Nanobody variants against a putative pilin chaperone from Klebsiella

The target was a putative pilin chaperone from Klebsiella, possibly a single domain of it: MAAEKIAAEKALSWALAPTGNGLRVSNASARYITIDSITLNGQKHAAGMVAPFSSLEIAPKGVALRTLPAKFSFTTINDYGAVVNHNYPQ

The starting nanobody, numbered sequentially and not by an antibody scheme, was: QVQLVESGGGVVQTGDSLMLSCTVSGHTSSIVGAGWFRQTPRKQREFVAAISIITGEAIYGNSVKGRFTVSRDNAKNMVYLRMNSLKPEDTAVYFCAVLAPSGSGTSGSGGFDYWGQGTQVTVSS

Backbone model:
Amino acid sequence: MAAEKIAAEKALSWALAPTGNGLRVSNASARYITIDSITLNGQKHAAGMVAPFSSLEIAPKGVALRTLPAKFSFTTINDYGAVVNHNYPQ
Amino acid sequence: QVQLVESGGGVVQTGDSLMLSCTVSGHTSSIVGAGWFRQTPRKQREFVAAISIITGEAIYGNSVKGRFTVSRDNAKNMVYLRMNSLKPEDTAVYFCAVLAPSGSGTSGSGGFDYWGQGTQVTVSS
Repeated sequence: MAAEKIAAEKALSWALAPTGNGLRVSNASARYITIDSITLNGQKHAAGMVAPFSSLEIAPKGVALRTLPAKFSFTTINDYGAVVNHNYPQ
Repeated sequence: QVQLVESGGGVVQTGDSLMLSCTVSGHTSSIVGAGWFRQTPRKQREFVAAISIITGEAIYGNSVKGRFTVSRDNAKNMVYLRMNSLKPEDTAVYFCAVLAPSGSGTSGSGGFDYWGQGTQVTVSS
């Protein structure tokens, strides 16, 4: 549903991982959010489930990041088990 | 960097109410969530409450649900914990913490990124 996609986009915040080896996503909601994949430069990378009020580091293999990418896409799994596409920036 | 200072702690009686405040300063535009934790003499830190700075959605630990309310004032960079119907078991040092994904204070996956120094709450029988 559109409301569920908007809530997921609202609750997720992205930054460069402090280690410099990827991205860090933070979940500012009361719900678990499952990130199925992130696509950087046309390559898909696995992500994971982000607990409420928690962060997850996503370390894409073979990618060195010095700054947060200006644009990328990612997918979540909604309450019905469907893959939902999102774009950063949201 | 982000700094947090808790205030409002003190000594109260069973059944009393108390409000804790958390003043957040520094690079506050990066903060997306805030929370309250407490630590007793047994030294285990217990989750109390958290609130989204973005949506206002809140969650509570089971031991405080229905008695405590977390809130925020984004314009003042303040986070609050209203504690009603206090019990001796609520005696603890209470810490404010914030979730700040773009901050440099954490090394990857995990919970809250910045922590305050704590404020003592003592509930007498």

All structures and effects on binding described here were a prediction model's plausible estimates, and none was measured.

The first design carried S52T in CDR2, where the binder's serine hydrogen-bonded to the backbone of target A28 and lay against target F53. The edit was predicted to impair binding. Threonine kept the hydrogen bond but lost the ring contact, while CDR3 lost backbone hydrogen bonds to target R24 and a contact with target S54. The added methyl group may have nudged the binder out of position.

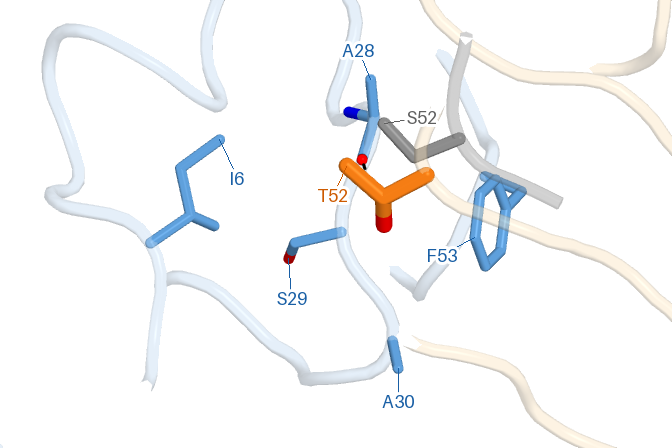
S52T is shown with the old side chain in gray, the new one in orange, and target residues including A28 and F53 in blue. Here and below, any dashes link polar atoms that lie close in one sampled model; some don't hold up in repeat predictions, and the text doesn't count them.

A50F, again made in the starting design, enlarged a CDR2 alanine that rested on target F53. Predicted binding was severely impaired. The binder could not be placed reliably, so no new contacts could be read. Probably the target's ring already filled this space and left no room for another.

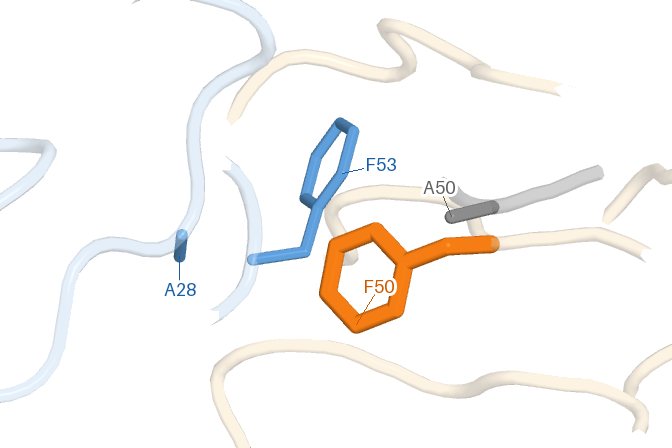
A50F is shown with target A28 and F53.

S52T/P101D/G110S combined the threonine with two CDR3 edits. Binder P101 had touched target S13 and S26 and bonded through its backbone to target R24, while binder G110 shared a backbone hydrogen bond with target S55. The combination was predicted to impair binding greatly and gave no dependable complex. Burying an aspartate or crowding the paired backbones could have added to the cost of S52T, but the effects were not separable.

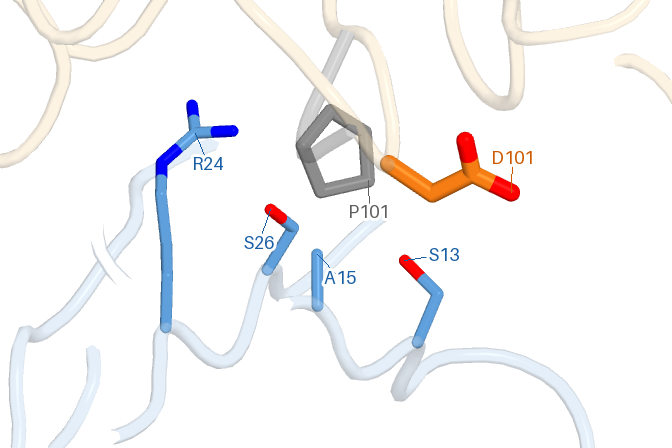
P101D is shown with target S13, A15, R24 and S26.

L99V/G111R/D113P altered CDR3. The leucine had contacted target S26, F53 and S54, the glycine had grazed target R24, F53 and S54, and the aspartate had formed a salt bridge with R24. A large impairment of binding was predicted, and the binder's position became uncertain. Removing a negative charge and adding a positive one near the target's arginine was a plausible cause, though the shorter valine or the rigid proline could also have contributed.

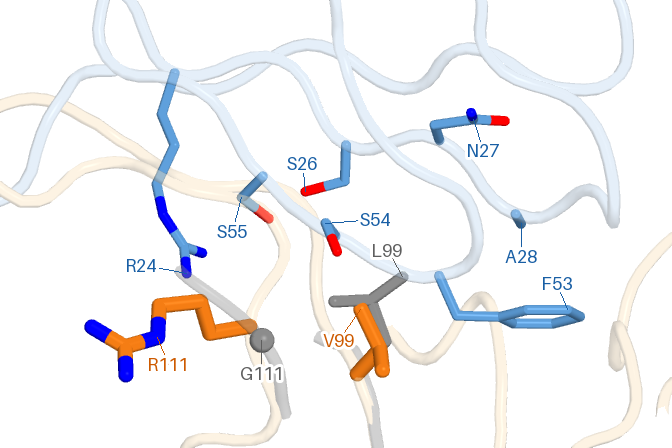
L99V and G111R are laid onto the earlier design's pose, near target R24, S26, F53 and S54.

In I51E/S109N/D113Y, the edits replaced an isoleucine that only brushed target F53, a serine bonded to the backbone of target E57, and the aspartate paired with target R24. Predicted binding was essentially unchanged, and the starting design was retained. Binder E51 stayed marginal and N109 found no lasting partner, but Y113 lay along target R24 and hydrogen-bonded to it. Other CDR3 contacts were rearranged, and the binder's own E57 gained a salt bridge with target R31. The salt bridge to R24 thus seemed replaceable, at least in this combination.

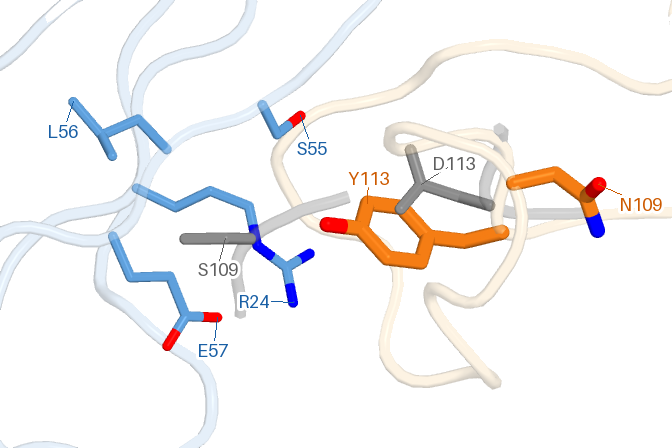
D113Y and S109N are shown with target R24, S55, L56 and E57.

G33R/L99Y/P101L enlarged a CDR1 glycine at the fringe of target F53, the leucine against target S26, F53 and S54, and the proline against target S13 and S26. Together the edits were predicted to impair binding sharply. No trustworthy arrangement emerged, perhaps because the added bulk kept closely fitted surfaces apart. This design alone could not single out an edit.

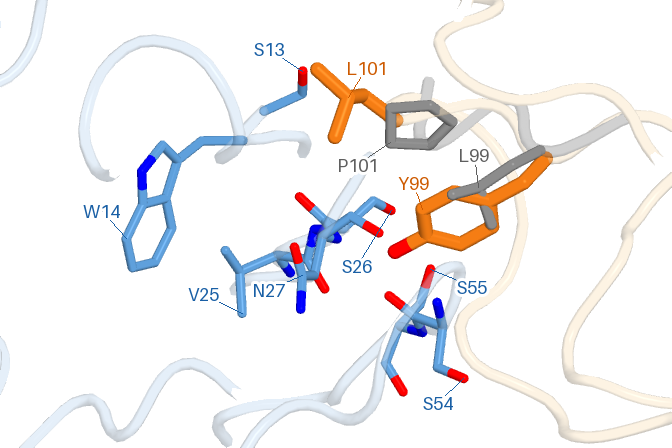
L99Y and P101L are laid onto the earlier design's pose, near target S13, S26 and S54.

T55I changed a CDR2 threonine that made only glancing contact with target K10 and A28. It was predicted to improve binding and was carried forward in the best design so far. The isoleucine packed against target I6, A11 and S29, and binder E57 gained a salt bridge with target R31, although binder I59, L99 and P101 each gave up some packing. A larger, nonpolar side chain probably covered a hydrophobic patch that threonine had left unused.

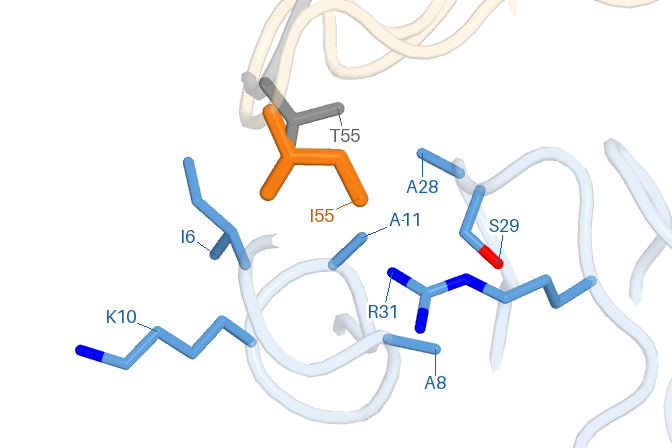
T55I is shown with target I6, K10, A11 and S29.

On that background, V32W/A50K/I54W replaced aliphatic binder residues that touched target A28, F53 and A11, respectively. Modelled binding was heavily impaired, with no credible placement of the binder. These sites may have been too tight for tryptophans, and lysine would have brought both length and charge against the target's ring.

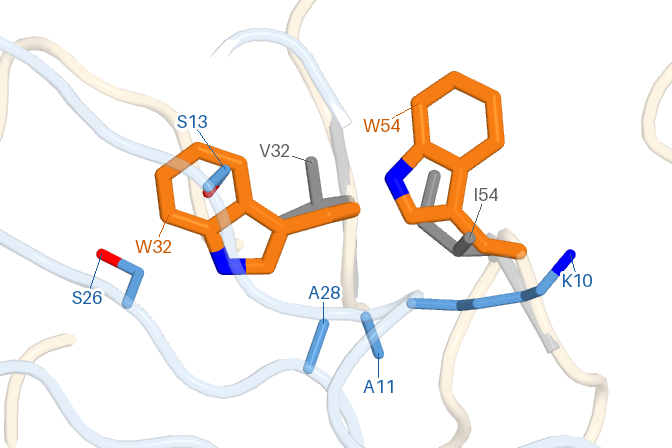
V32W and I54W are laid onto the earlier design's pose, near target K10, A11 and A28.

P101A/G103P/T106G moved a proline along CDR3. In the best design so far, binder P101 rested on target S26, while G103 and T106 had no consistent partners. The prediction was for improved binding, and all three edits were kept alongside T55I. The backbone of A101 hydrogen-bonded to target R24, P103 packed against that arginine, and G106 skimmed target P18. Elsewhere, binder I55 traded target S29 for K10, binder L99 traded target S26 for S54, and binder I59 regained target A30. Redistributing stiff and flexible residues may have helped the loop settle around R24, although no single edit could be credited.

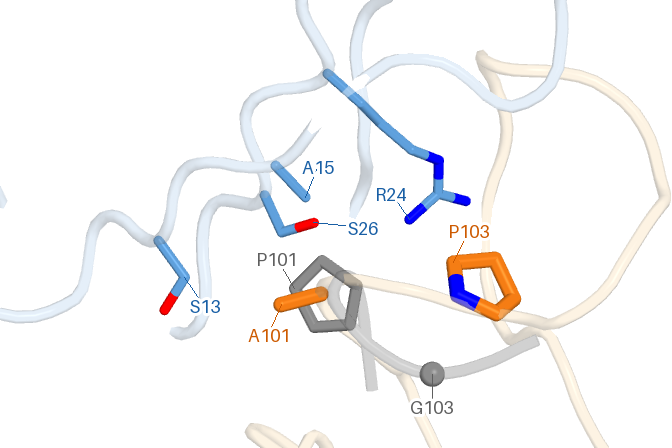
P101A and G103P are shown with target S13, A15, R24 and S26.

Next came E57D/L99Y/F112V. Binder E57 had engaged target A30 and R31, L99 had touched target A28, F53 and S54, and F112 had also leaned on F53. The design was predicted to impair binding severely, and the binder shifted on the target. D57 kept the hydrogen bond to the A30 backbone but touched R31 without a salt bridge. Y99 retained only F53, while binder V112 and I59 both lost that ring. Disruption of the hydrophobic cluster around F53 was a likely cause, possibly compounded by aspartate's shorter reach.

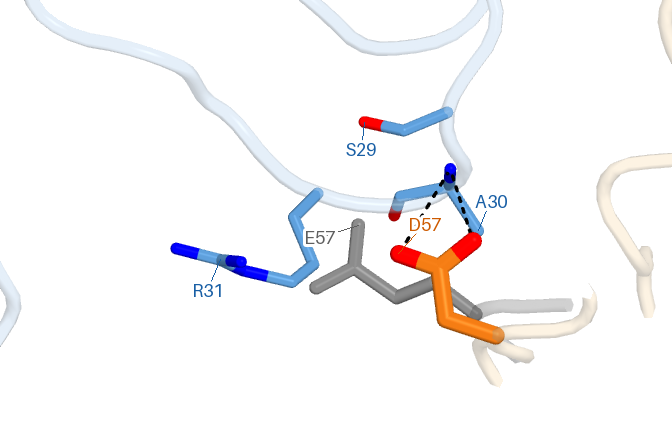
E57D is shown with target S29, A30 and R31, with the old binder laid onto the new pose.

A100V changed a CDR3 residue that hydrogen-bonded through its backbone to target R24. It made little difference to predicted binding and was not adopted. Valine preserved the bond, and binder P103 picked up a contact with target P18. Because this position acted through its main chain, a modest change of side chain presumably mattered little.

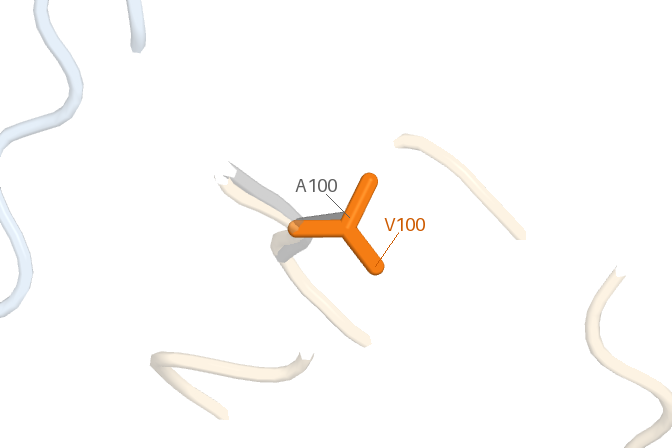
A100V is shown with no target residue near enough to be drawn.

I51V/G110D/F112Q replaced the isoleucine at the edge of target F53, the glycine paired with the backbone of target S55, and the phenylalanine against F53. Binding was predicted to be greatly impaired, and the geometry of the complex was left in doubt. Aspartate may have obstructed the close approach that glycine allowed, and glutamine would have offered the target's ring a polar neighbour in place of an aromatic one.

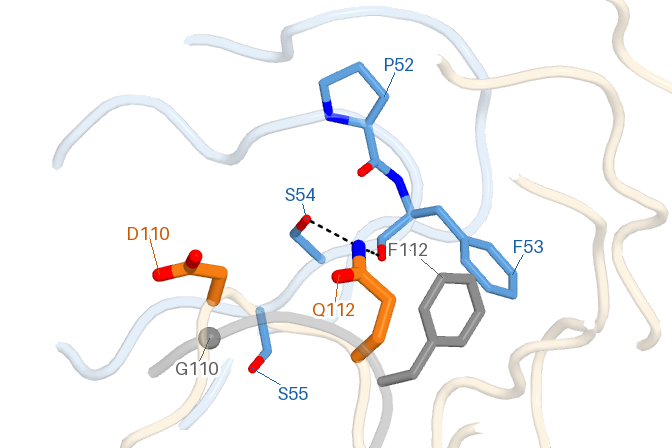
F112Q and G110D are shown with target P52, F53, S54 and S55.

A101R put a long, charged side chain on a binder residue whose backbone bonded to target R24. Predicted binding stayed about level, so alanine was retained. The arginine kept that bond and stretched across target S13, W14 and A15, while the backbone of binder A100 gained a hydrogen bond to target S26. There was evidently room here, but the extra contacts brought no clear benefit, perhaps because ordering and desolvating arginine offset them.

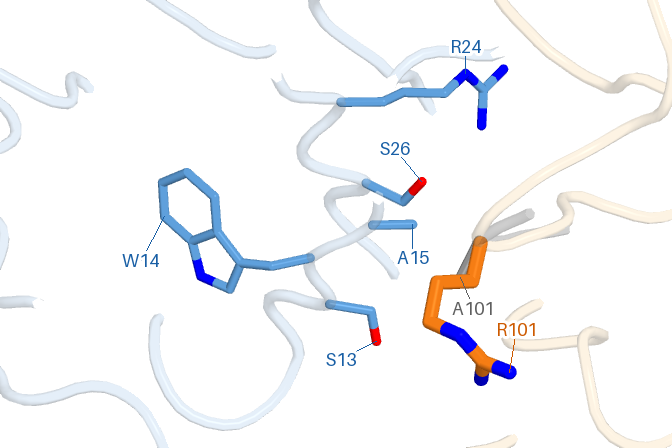
A101R is shown with target S13, W14, A15, R24 and S26.

L99Y was then made alone, at the leucine lying among target A28, F53 and S54. This one edit was predicted to impair binding drastically, leaving no reliable model of the complex. The site probably could not comfortably hold tyrosine's rigid ring and hydroxyl group. The edit might therefore have sufficed to spoil the earlier combinations containing it, though that did not show their other edits to be harmless.

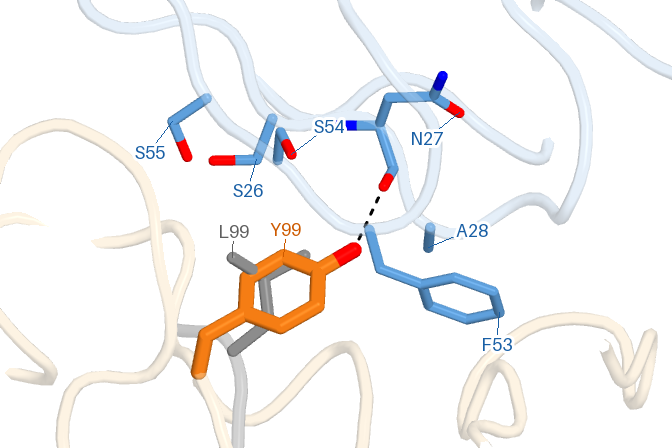
L99Y is shown with target S26, A28, F53 and S54.

I51L exchanged the CDR2 isoleucine that scarcely reached target F53 for its isomer. No appreciable change in binding was predicted, and the edit was set aside. Leucine remained just as peripheral, although binder E57 lost its packing against target A30 and binder I59 lost target F53. Like the earlier design with glutamate here, this suggested that the side chain contributed little to recognition.

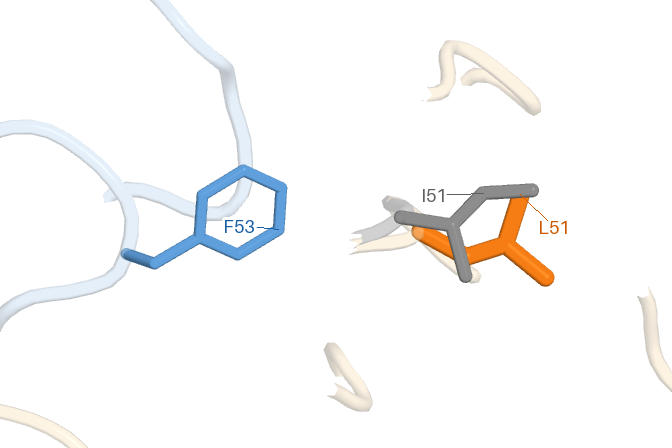
I51L is shown with target F53.

S52T/I55E/E57D altered CDR2, where the serine bonded to the backbone of target A28, the isoleucine covered target I6, K10 and A11, and the glutamate held target A30 and R31. A major impairment of binding was predicted. T52 touched target F53 but lost its hydrogen bond, E55 merely grazed target K10, and D57 gave up both A30 and R31. Binder I54 also came away from target A11. The loop seemed to have lost its hydrophobic and polar anchors together, with no salt bridge to the nearby lysine in return.

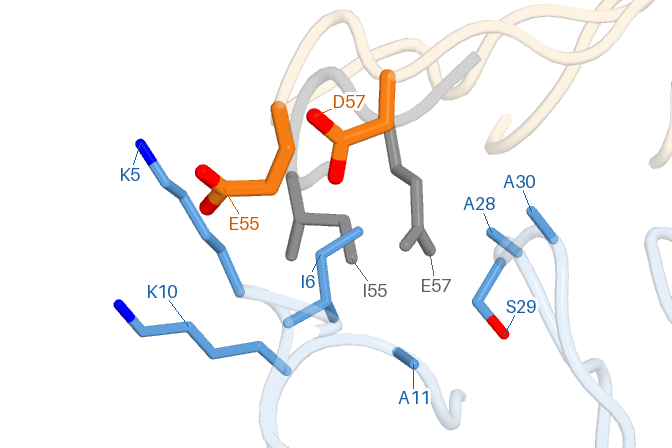
I55E and E57D are shown with target I6, K10, A11 and A30.

The best design overall carried T55I/P101A/G103P/T106G, had a confidently modelled interface, and was predicted to bind far better than the starting nanobody: QVQLVESGGGVVQTGDSLMLSCTVSGHTSSIVGAGWFRQTPRKQREFVAAISIIIGEAIYGNSVKGRFTVSRDNAKNMVYLRMNSLKPEDTAVYFCAVLAASPSGGSGSGGFDYWGQGTQVTVSS

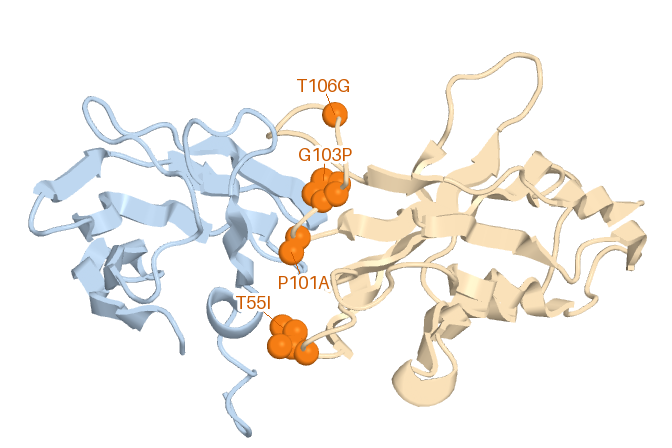
The whole final complex is shown with the target in pale blue, the binder in pale orange, and the side chains that differ from the start as orange spheres.

The predictions favored a binder that enclosed target F53 with closely fitted nonpolar side chains: a small A50, aliphatic I59 and L99, and aromatic F112. Beside this cluster, they favored binder V32 against target A28 and isoleucines at 54 and 55 on the patch around target I6 and A11, with I55 the only gain traced to a single edit. The preferred polar anchors in CDR2 were S52, bonded to the backbone of target A28, and E57, long enough to reach both target A30 and R31.

In CDR3, the predictions favored backbone hydrogen bonds to target R24 from A100, A101 and G108, supported by P103 and by a partner for the arginine at 113, along with G108, S109 and G110 running against the target strand at S55 and E57. Binder positions 51, 100 and 101 accepted some substitutions without further gain. The clearest things to avoid were aromatic rings at binder positions 50 and 99 and threonine at 52. On the weaker evidence of combined edits, the predictions also disfavored tryptophans at 32 and 54, a negative charge at 55, a shorter acid at 57, side chains on the glycines at 110 and 111, and loss of the ring at 112.